Designing a minibinder against a clostridial phage tail protein

The target was a phage tail protein from Clostridia, possibly a single domain of it.

Target sequence: MAVYFGTNKVLDNGVAGTSLVLGHADTHSANGTDPITPESIGAAPTQHTHTYAAVPTVQTVTIPVSGWTSYSFGCTQTVSVTGMRGTSLVIVTAHPDSYDPYMAARVRCTVQGWEALTFSSRRIPSEDLMVNVMILG

Starting binder sequence: SFLEDMRKFLAEQGINVDFRDPEQVREFFYNHPGLANLFEWAFEDMEKKGEEPELAARSKQILAEVRAERAAAQ

A model of the two together, with the target as the first chain:
């Protein structure tokens, strides 16, 4: 049975145990991390930043009515989304001004890619759509 | 045809699937759960229009099995 390890360099070396991402020297071989994030310094400043994978970002993205490609199974459009990756955790919602036409065309986000999202629909929407994209990690 | 359009769309996304090979279809749905609803729509339309309806029905069944397997694994 495989046991999972949550994180690495939380430094069970105890003292601080609290740091994370790059420079987290699980390798320790170089003591490459900032070894001294003493919490006593009110601190917590440097470390957790590691645990905290990324600051969420929010963007409003336009899906222009002219950008849809029709296939026999529906319509699709890929739009540029800064920071997007195929493995990102993302939430996509229709902007309030676009909710009705978004739902009427049955739009959904169907593919996540590098710097891009693909949306699919049953029919071409009646107007340009705006969606809010929040990338969480 | 539906199958050719599906392959064309997927190829533009860097994804290659032979829908006549059940194991490739299963792997596709397992690896790309975000496309499940889109292709479920497509297979339903294929059945309604009589375009390769047996293949469409089989593909929908494979999707249902993948969804059940993923649910059981959690």
């Amino acid at each position: 049975m495989a046991v999972y390890f949550g994180t690495n360099k939380v430094l069970d070396n105890g003292v601080a145990g609290t740091s994370l991402v790059l420079g987290h020297a699980d390798t320790h071989s170089a003591n490459g991390t900032d070894p001294i994030t003493p919490e006593s310094i009110g601190a917590a400043p440097t470390q957790h930043t590691h645990t905290y994978a990324a600051v969420p970002t929010v963007q409003t993205v336009t899906i222009p009515v002219s950008g849809w490609t029709s296939y026999s199974f529906g319509c699709t459009q890929t739009v540029s989304v800064t920071g997007m990756r195929g493995t990102s955790l993302v939430i996509v919602t229709a902007h309030p001004d676009s909710y009705d036409p978004y739902m009427a065309a049955r739009v959904r986000c169907t593919v996540q890619g590098w710097e891009a999202l693909t949306f699919s629909s049953r029919r071409i929407p009646s107007e340009d759509l705006m969606v809010n994209v929040m990338i969480l990690g | 045809s539906f199958l050719e359009d599906m392959r064309k769309f997927l190829a533009e996304q860097g994804i290659n699937v032979d829908f006549r090979d059940p194991e490739q279809v299963r792997e596709f749905f397992y690896n790309h759960p975000g496309l499940a609803n889109l292709f479920e729509w497509a297979f339903e339309d294929m059945e309604k229009k009589g375009e390769e309806p047996e293949l469409a029905a089989r593909s929908k069944q494979i999707l249902a099995e993948v969804r059940a397997e993923r649910a059981a694994a959690q």

All structures and binding effects described here were predicted by computation, and none was measured.

Round 1 substituted Asp5→Asn/Lys8→Met in the binder's first helix, and the variant ranked lower than its parent sequence, the starting design. The substitutions removed one negative and one positive charge. Neither sequence could be placed reliably on the target, so there were no contacts to explain the difference.

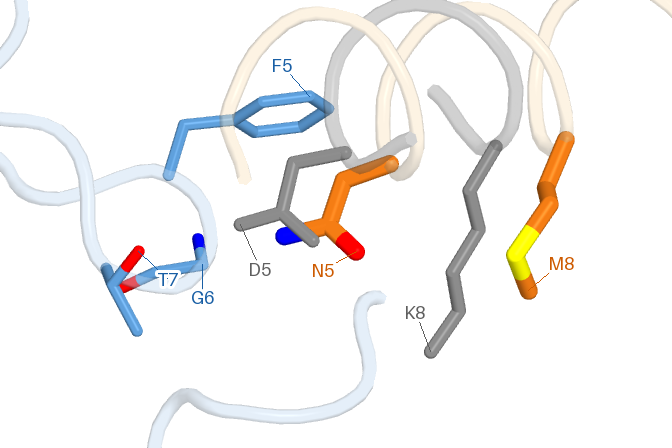
Asp5→Asn/Lys8→Met near target Phe5, Gly6 and Thr7, with the old binder laid onto the new pose; old side chains are gray, new ones orange and target residues blue. The close-ups each come from a single predicted structure, whose polar contacts are dashed; the text follows the consensus of the predictions, so the two can differ.

Round 2 tried Asp5→Tyr/Phe9→Ser, which also scored below the starting design. The first helix gained an aromatic ring at one position and lost one a turn later. The binding mode remained uncertain, and the two effects could not be separated.

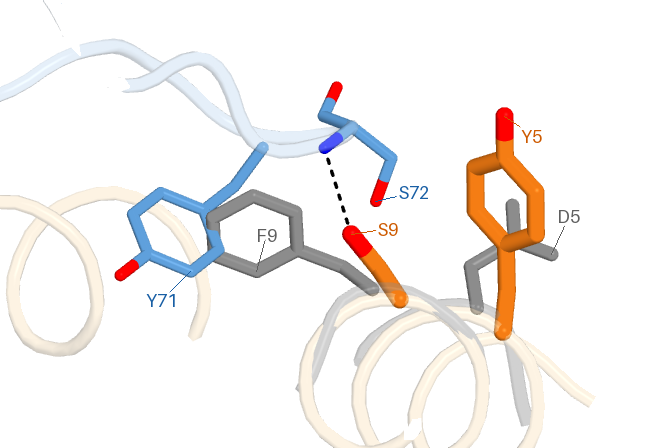
Asp5→Tyr/Phe9→Ser near target Tyr71 and Ser72, with the old binder laid onto the new pose.

In round 3, Phe9→Leu/Leu35→Phe was disfavored by the calculation. This pair kept both positions hydrophobic while moving a ring from the first helix to the third. Again no dependable pose emerged to account for the result.

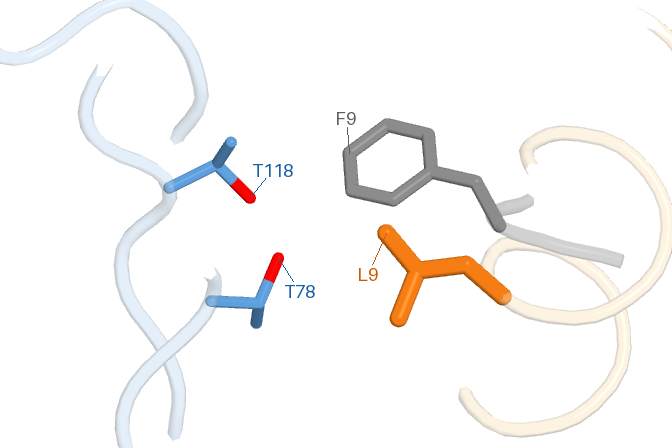
Phe9→Leu near target Thr78 and Thr118, with the old binder laid onto the new pose.

Round 4 introduced Phe9→Lys/Glu12→Gly and was less likely to bind, by the model. Lysine put a charge in place of a hydrophobic ring, and glycine tends to weaken helices. Either could have mattered, but the complex was still too poorly defined to say. The starting design remained the parent sequence.

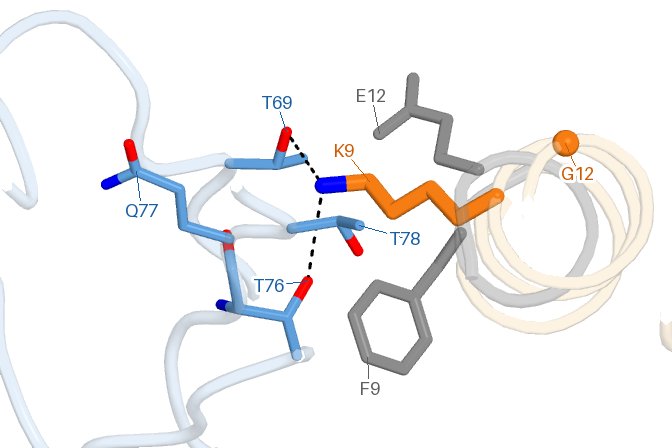
Phe9→Lys/Glu12→Gly near target Thr69, Thr76, Gln77 and Thr78, with the old binder laid onto the new pose.

With Phe2→Tyr/Leu38→Val, round 5 ranked far higher and became the parent sequence. A well-defined complex appeared for the first time. Binder Tyr2, in the first helix, lay against the target's loop residues Ser72 and Phe73, while binder Val38, in the third, touched target Phe73, Arg108 and Ser120. The shorter valine may have let its helix approach more closely, and tyrosine's hydroxyl may have suited a partly exposed site. Neither substitution was tested alone, so the credit belonged to the pair.

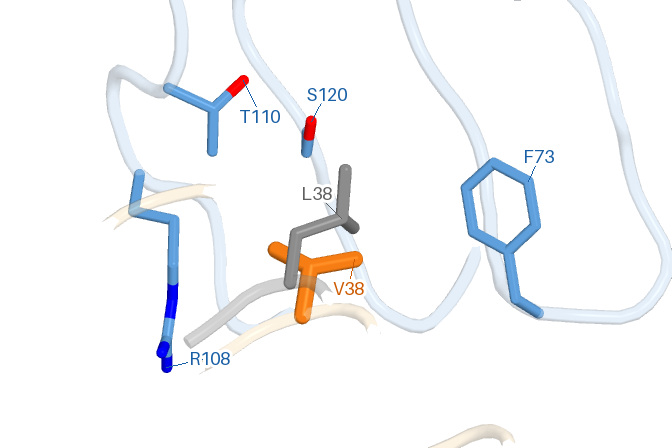
Leu38→Val with target Phe73, Arg108, Thr110 and Ser120.

Round 6 made the single substitution Phe39→His and scored about level with the parent sequence, which was kept. Binder Phe39, in the third helix, had rested on target Phe73, whereas the more polar histidine held no persistent contact. That particular ring contact therefore seemed dispensable, perhaps because several other binder residues also surrounded Phe73.

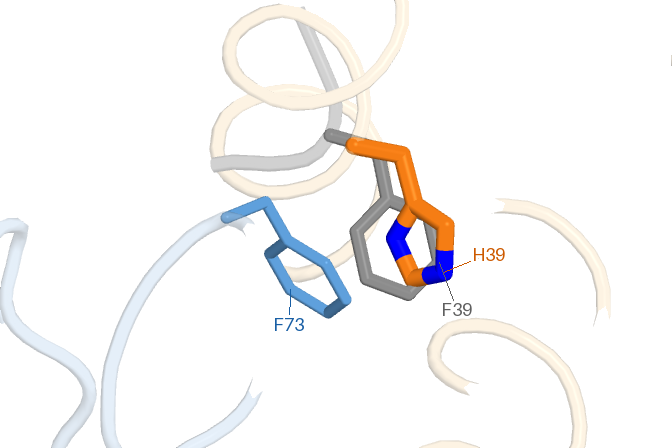
Phe39→His with target Phe73.

Met6→Pro/Glu12→Arg, in round 7, was predicted to destabilize the complex severely. Binder Met6 had packed against target Phe73, and binder Glu12 had formed a hydrogen bond with target Tyr71. The variant could no longer be positioned reliably. Proline lacks the backbone NH that a helix needs, and arginine cannot replace glutamate as a hydrogen-bond acceptor, so either substitution could have been responsible.

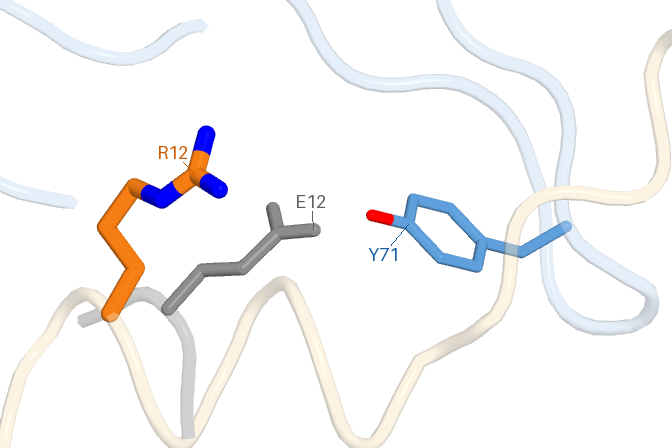
Glu12→Arg with target Tyr71, the variant laid onto the earlier design's pose.

Round 8 tested Glu54→Lys, which scored above the parent sequence and was carried forward. Position 54 lay in the binder's fourth helix and made no lasting contact with the target as either residue. The charge reversal may have eased repulsion within a glutamate-rich stretch of the binder, but the interface contacts did not explain the gain.

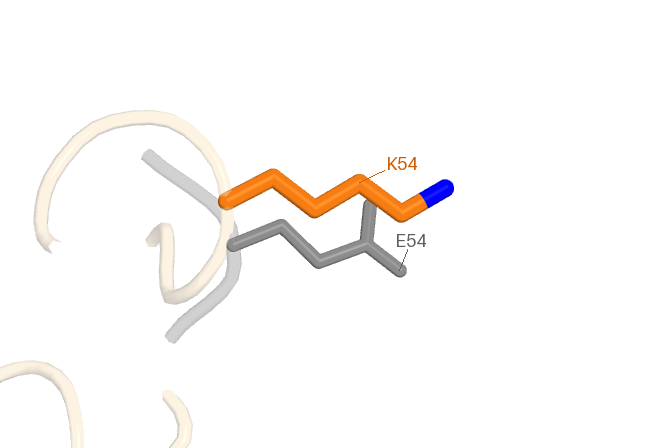
Glu54→Lys, with no target residue close enough to be drawn.

Round 9 combined Gln13→Asn/Ala42→Arg and ranked far lower. Binder Gln13 had packed against target Val111, and the shorter asparagine only grazed Val111 and Thr118. In the third helix, Arg42 kept alanine's contact with target Phe73 and added packing and a backbone hydrogen bond at target Ser72. However, binder Tyr2 and Asp5 both lost their packing on Phe73. The long arginine may have crowded them, although the substitution at position 13 could also have contributed.

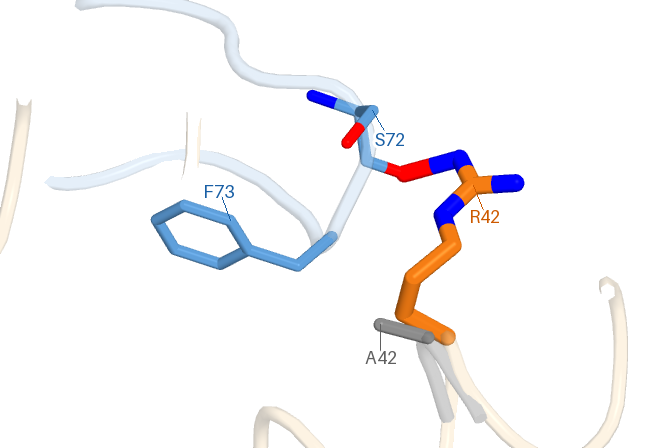
Ala42→Arg with target Ser72 and Phe73.

In round 10, Leu35→Val made the binder less likely to bind, by the model. Binder Leu35 had reached from the third helix to Thr110 and Val111 on a target strand, and valine, one carbon smaller, only brushed them. This position probably needed leucine's reach. The same substitution had been part of a large gain at position 38, so its value appeared to depend on the site.

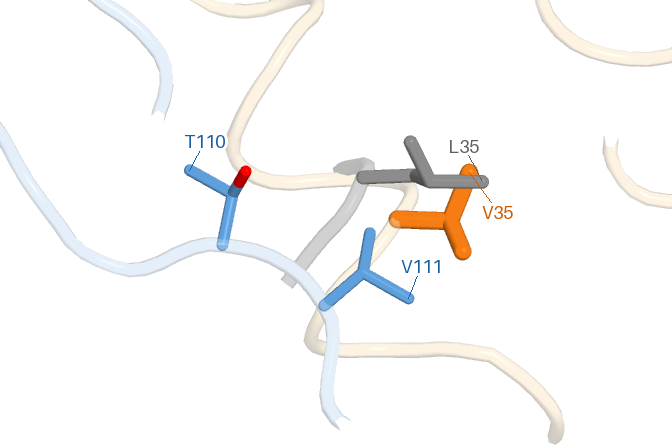
Leu35→Val with target Thr110 and Val111, the old binder laid onto the new pose.

Round 11 added a single hydroxyl through Phe9→Tyr and was strongly disfavored by the calculation. Binder Phe9 had sat among target Tyr71, Phe73, Thr76 and Thr118. Tyrosine retained the first three contacts, lost the one with Thr118 and gained no hydrogen bond to the target. A likely explanation was that this enclosed site had neither room nor a partner for the hydroxyl.

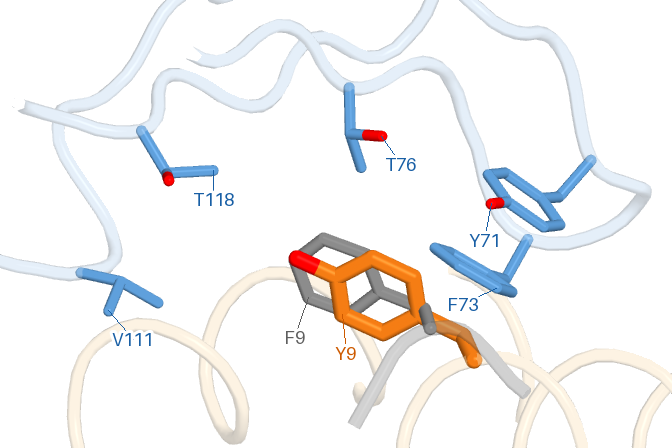
Phe9→Tyr with target Tyr71, Phe73, Thr76, Val111 and Thr118.

Round 12 tried Asp5→Tyr alone, and it scored far below the parent sequence. Binder Asp5 had packed against target Tyr71 and Phe73 while hydrogen bonding to both the backbone and the side chain of target Ser72. With tyrosine, the model lost any dependable pose. The compact carboxylate apparently anchored the first helix to this loop in a way that a bulky ring could not.

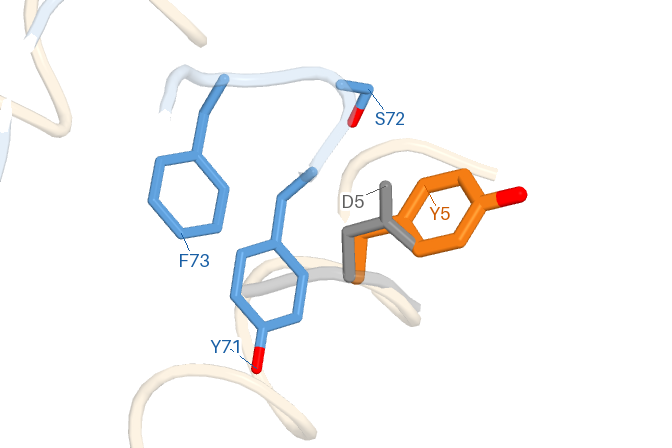
Asp5→Tyr with target Tyr71, Ser72 and Phe73, the variant laid onto the earlier design's pose.

Lys8→Arg/Phe9→Leu, in round 13, ranked higher and became the parent sequence. Binder Lys8 had made only glancing contact with target Tyr71, whereas arginine packed against that ring and hydrogen bonded to the backbone of target Ser70. Its flat guanidinium group is suited to both roles. Binder Leu9 kept target Tyr71, Phe73 and Thr76 but gave up Thr118, suggesting that the loss of Thr118 alone had not explained round 11. Binder Leu35 also lost target Thr110, and binder Val38 lost target Arg108. The new arginine contacts may have outweighed these losses, but the two substitutions were not separated.

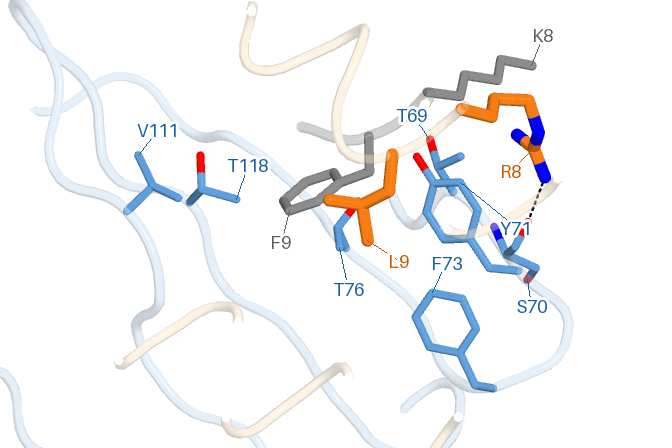
Lys8→Arg/Phe9→Leu with target Thr69, Ser70, Tyr71, Phe73, Thr76, Val111 and Thr118.

Round 14 introduced Tyr2→Arg/Leu35→Lys, which was predicted to destabilize the complex greatly. Binder Arg2 touched target Ser72 and hydrogen bonded to its backbone, but lost tyrosine's contact with Phe73. Binder Lys35 left target Val111 and only skimmed Thr110. Elsewhere, binder Arg8 lost both of its contacts, and binder Leu9 lost target Thr76. Placing charges at two packing positions seemed to have loosened the wider interface.

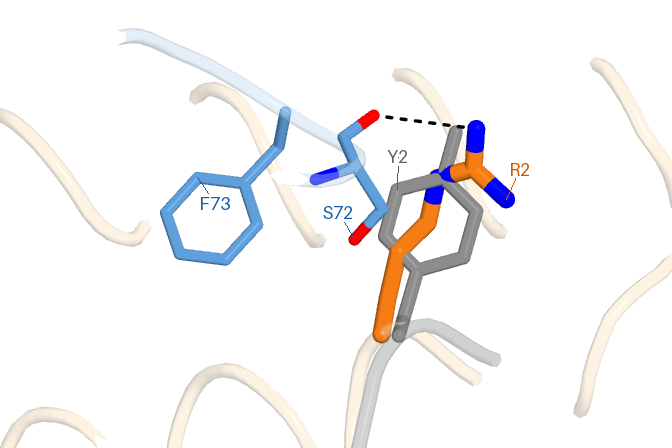
Tyr2→Arg with target Ser72 and Phe73.

In round 15, Leu35→Phe/Asp45→Glu ranked far lower. Both positions lay in the binder's third helix, and both kept their partners: Phe35 packed against target Val111, and Glu45 preserved the salt bridge with target Arg122. The contacts thus did not explain the drop. Either larger side chain might have strained the fit.

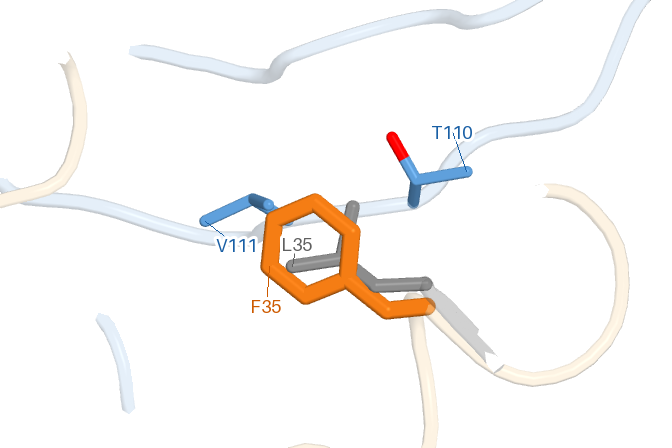
Leu35→Phe with target Thr110 and Val111.

Round 16 paired Tyr2→Asn/Leu35→Val and was much less likely to bind, by the model. Binder Asn2 formed a hydrogen bond with target Ser72 but gave up the packing against Ser72 and Phe73. Binder Val35 again fell short of firm contact with target Val111. Valine had already been disfavored alone, so asparagine's share was uncertain. As in round 14, a new hydrogen bond at position 2 did not rescue the variant.

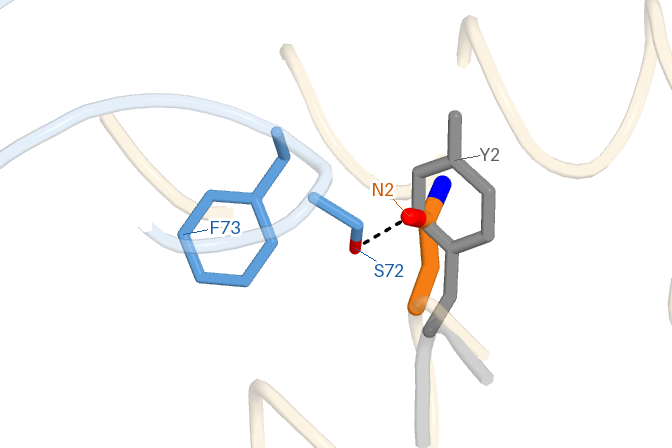
Tyr2→Asn with target Ser72 and Phe73.

Round 17 restored two starting residues through Tyr2→Phe/Arg8→Lys and scored far below the parent sequence. The binder shifted on the target. Its Phe2 only lightly touched target Ser72 and Phe73, and its Lys8 kept neither of arginine's contacts with target Ser70 and Tyr71. The result supported keeping tyrosine and arginine, without showing which mattered more.

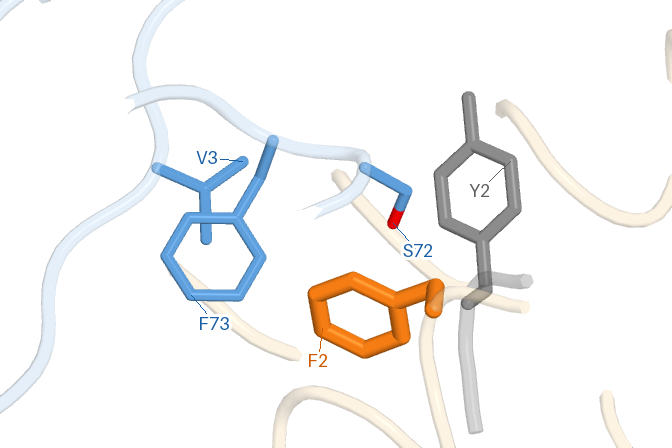
Tyr2→Phe with target Val3, Ser72 and Phe73, the old binder laid onto the new pose.

The best design overall came from round 13 and carried Phe2→Tyr/Lys8→Arg/Phe9→Leu/Leu38→Val/Glu54→Lys. It ranked far higher than the starting design and had a confidently predicted interface.

Final binder sequence: SYLEDMRRLLAEQGINVDFRDPEQVREFFYNHPGLANVFEWAFEDMEKKGEEPKLAARSKQILAEVRAERAAAQ

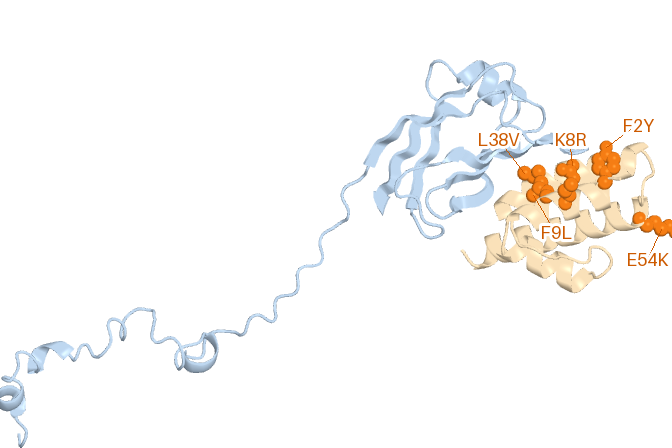
The whole final complex, with the target pale blue, the binder pale orange and the side chains that differ from the start shown as orange spheres.

The predictions favored a binder whose first and third helices enclosed target Phe73 and gripped the neighboring Ser70, Tyr71 and Ser72. On the first helix, the preferred set was tyrosine at position 2 against the loop, a compact hydrogen-bond acceptor in Asp5, hydrophobic Met6 and Leu9, and Arg8 reaching the target backbone, with Glu12 bonding to target Tyr71. On the third, it was a medium-sized aliphatic Leu35 against target Val111, small Val38 and Ala42 beside target Phe73, and acidic Asp45 opposite target Arg122. Binder Trp41 packed against target Arg108, Ser121 and Arg122 but was never varied, while binder position 39 tolerated histidine. Away from the interface, lysine was favored over glutamate at position 54.

The clearest things to avoid, according to single substitutions, were tyrosine at binder positions 5 or 9 and valine at 35. Paired substitutions also argued, less directly, against proline in the first helix, a long side chain at 42, a charged or aromatic one at 35, and giving up the packing of Tyr2 on target Phe73 in exchange for a hydrogen bond.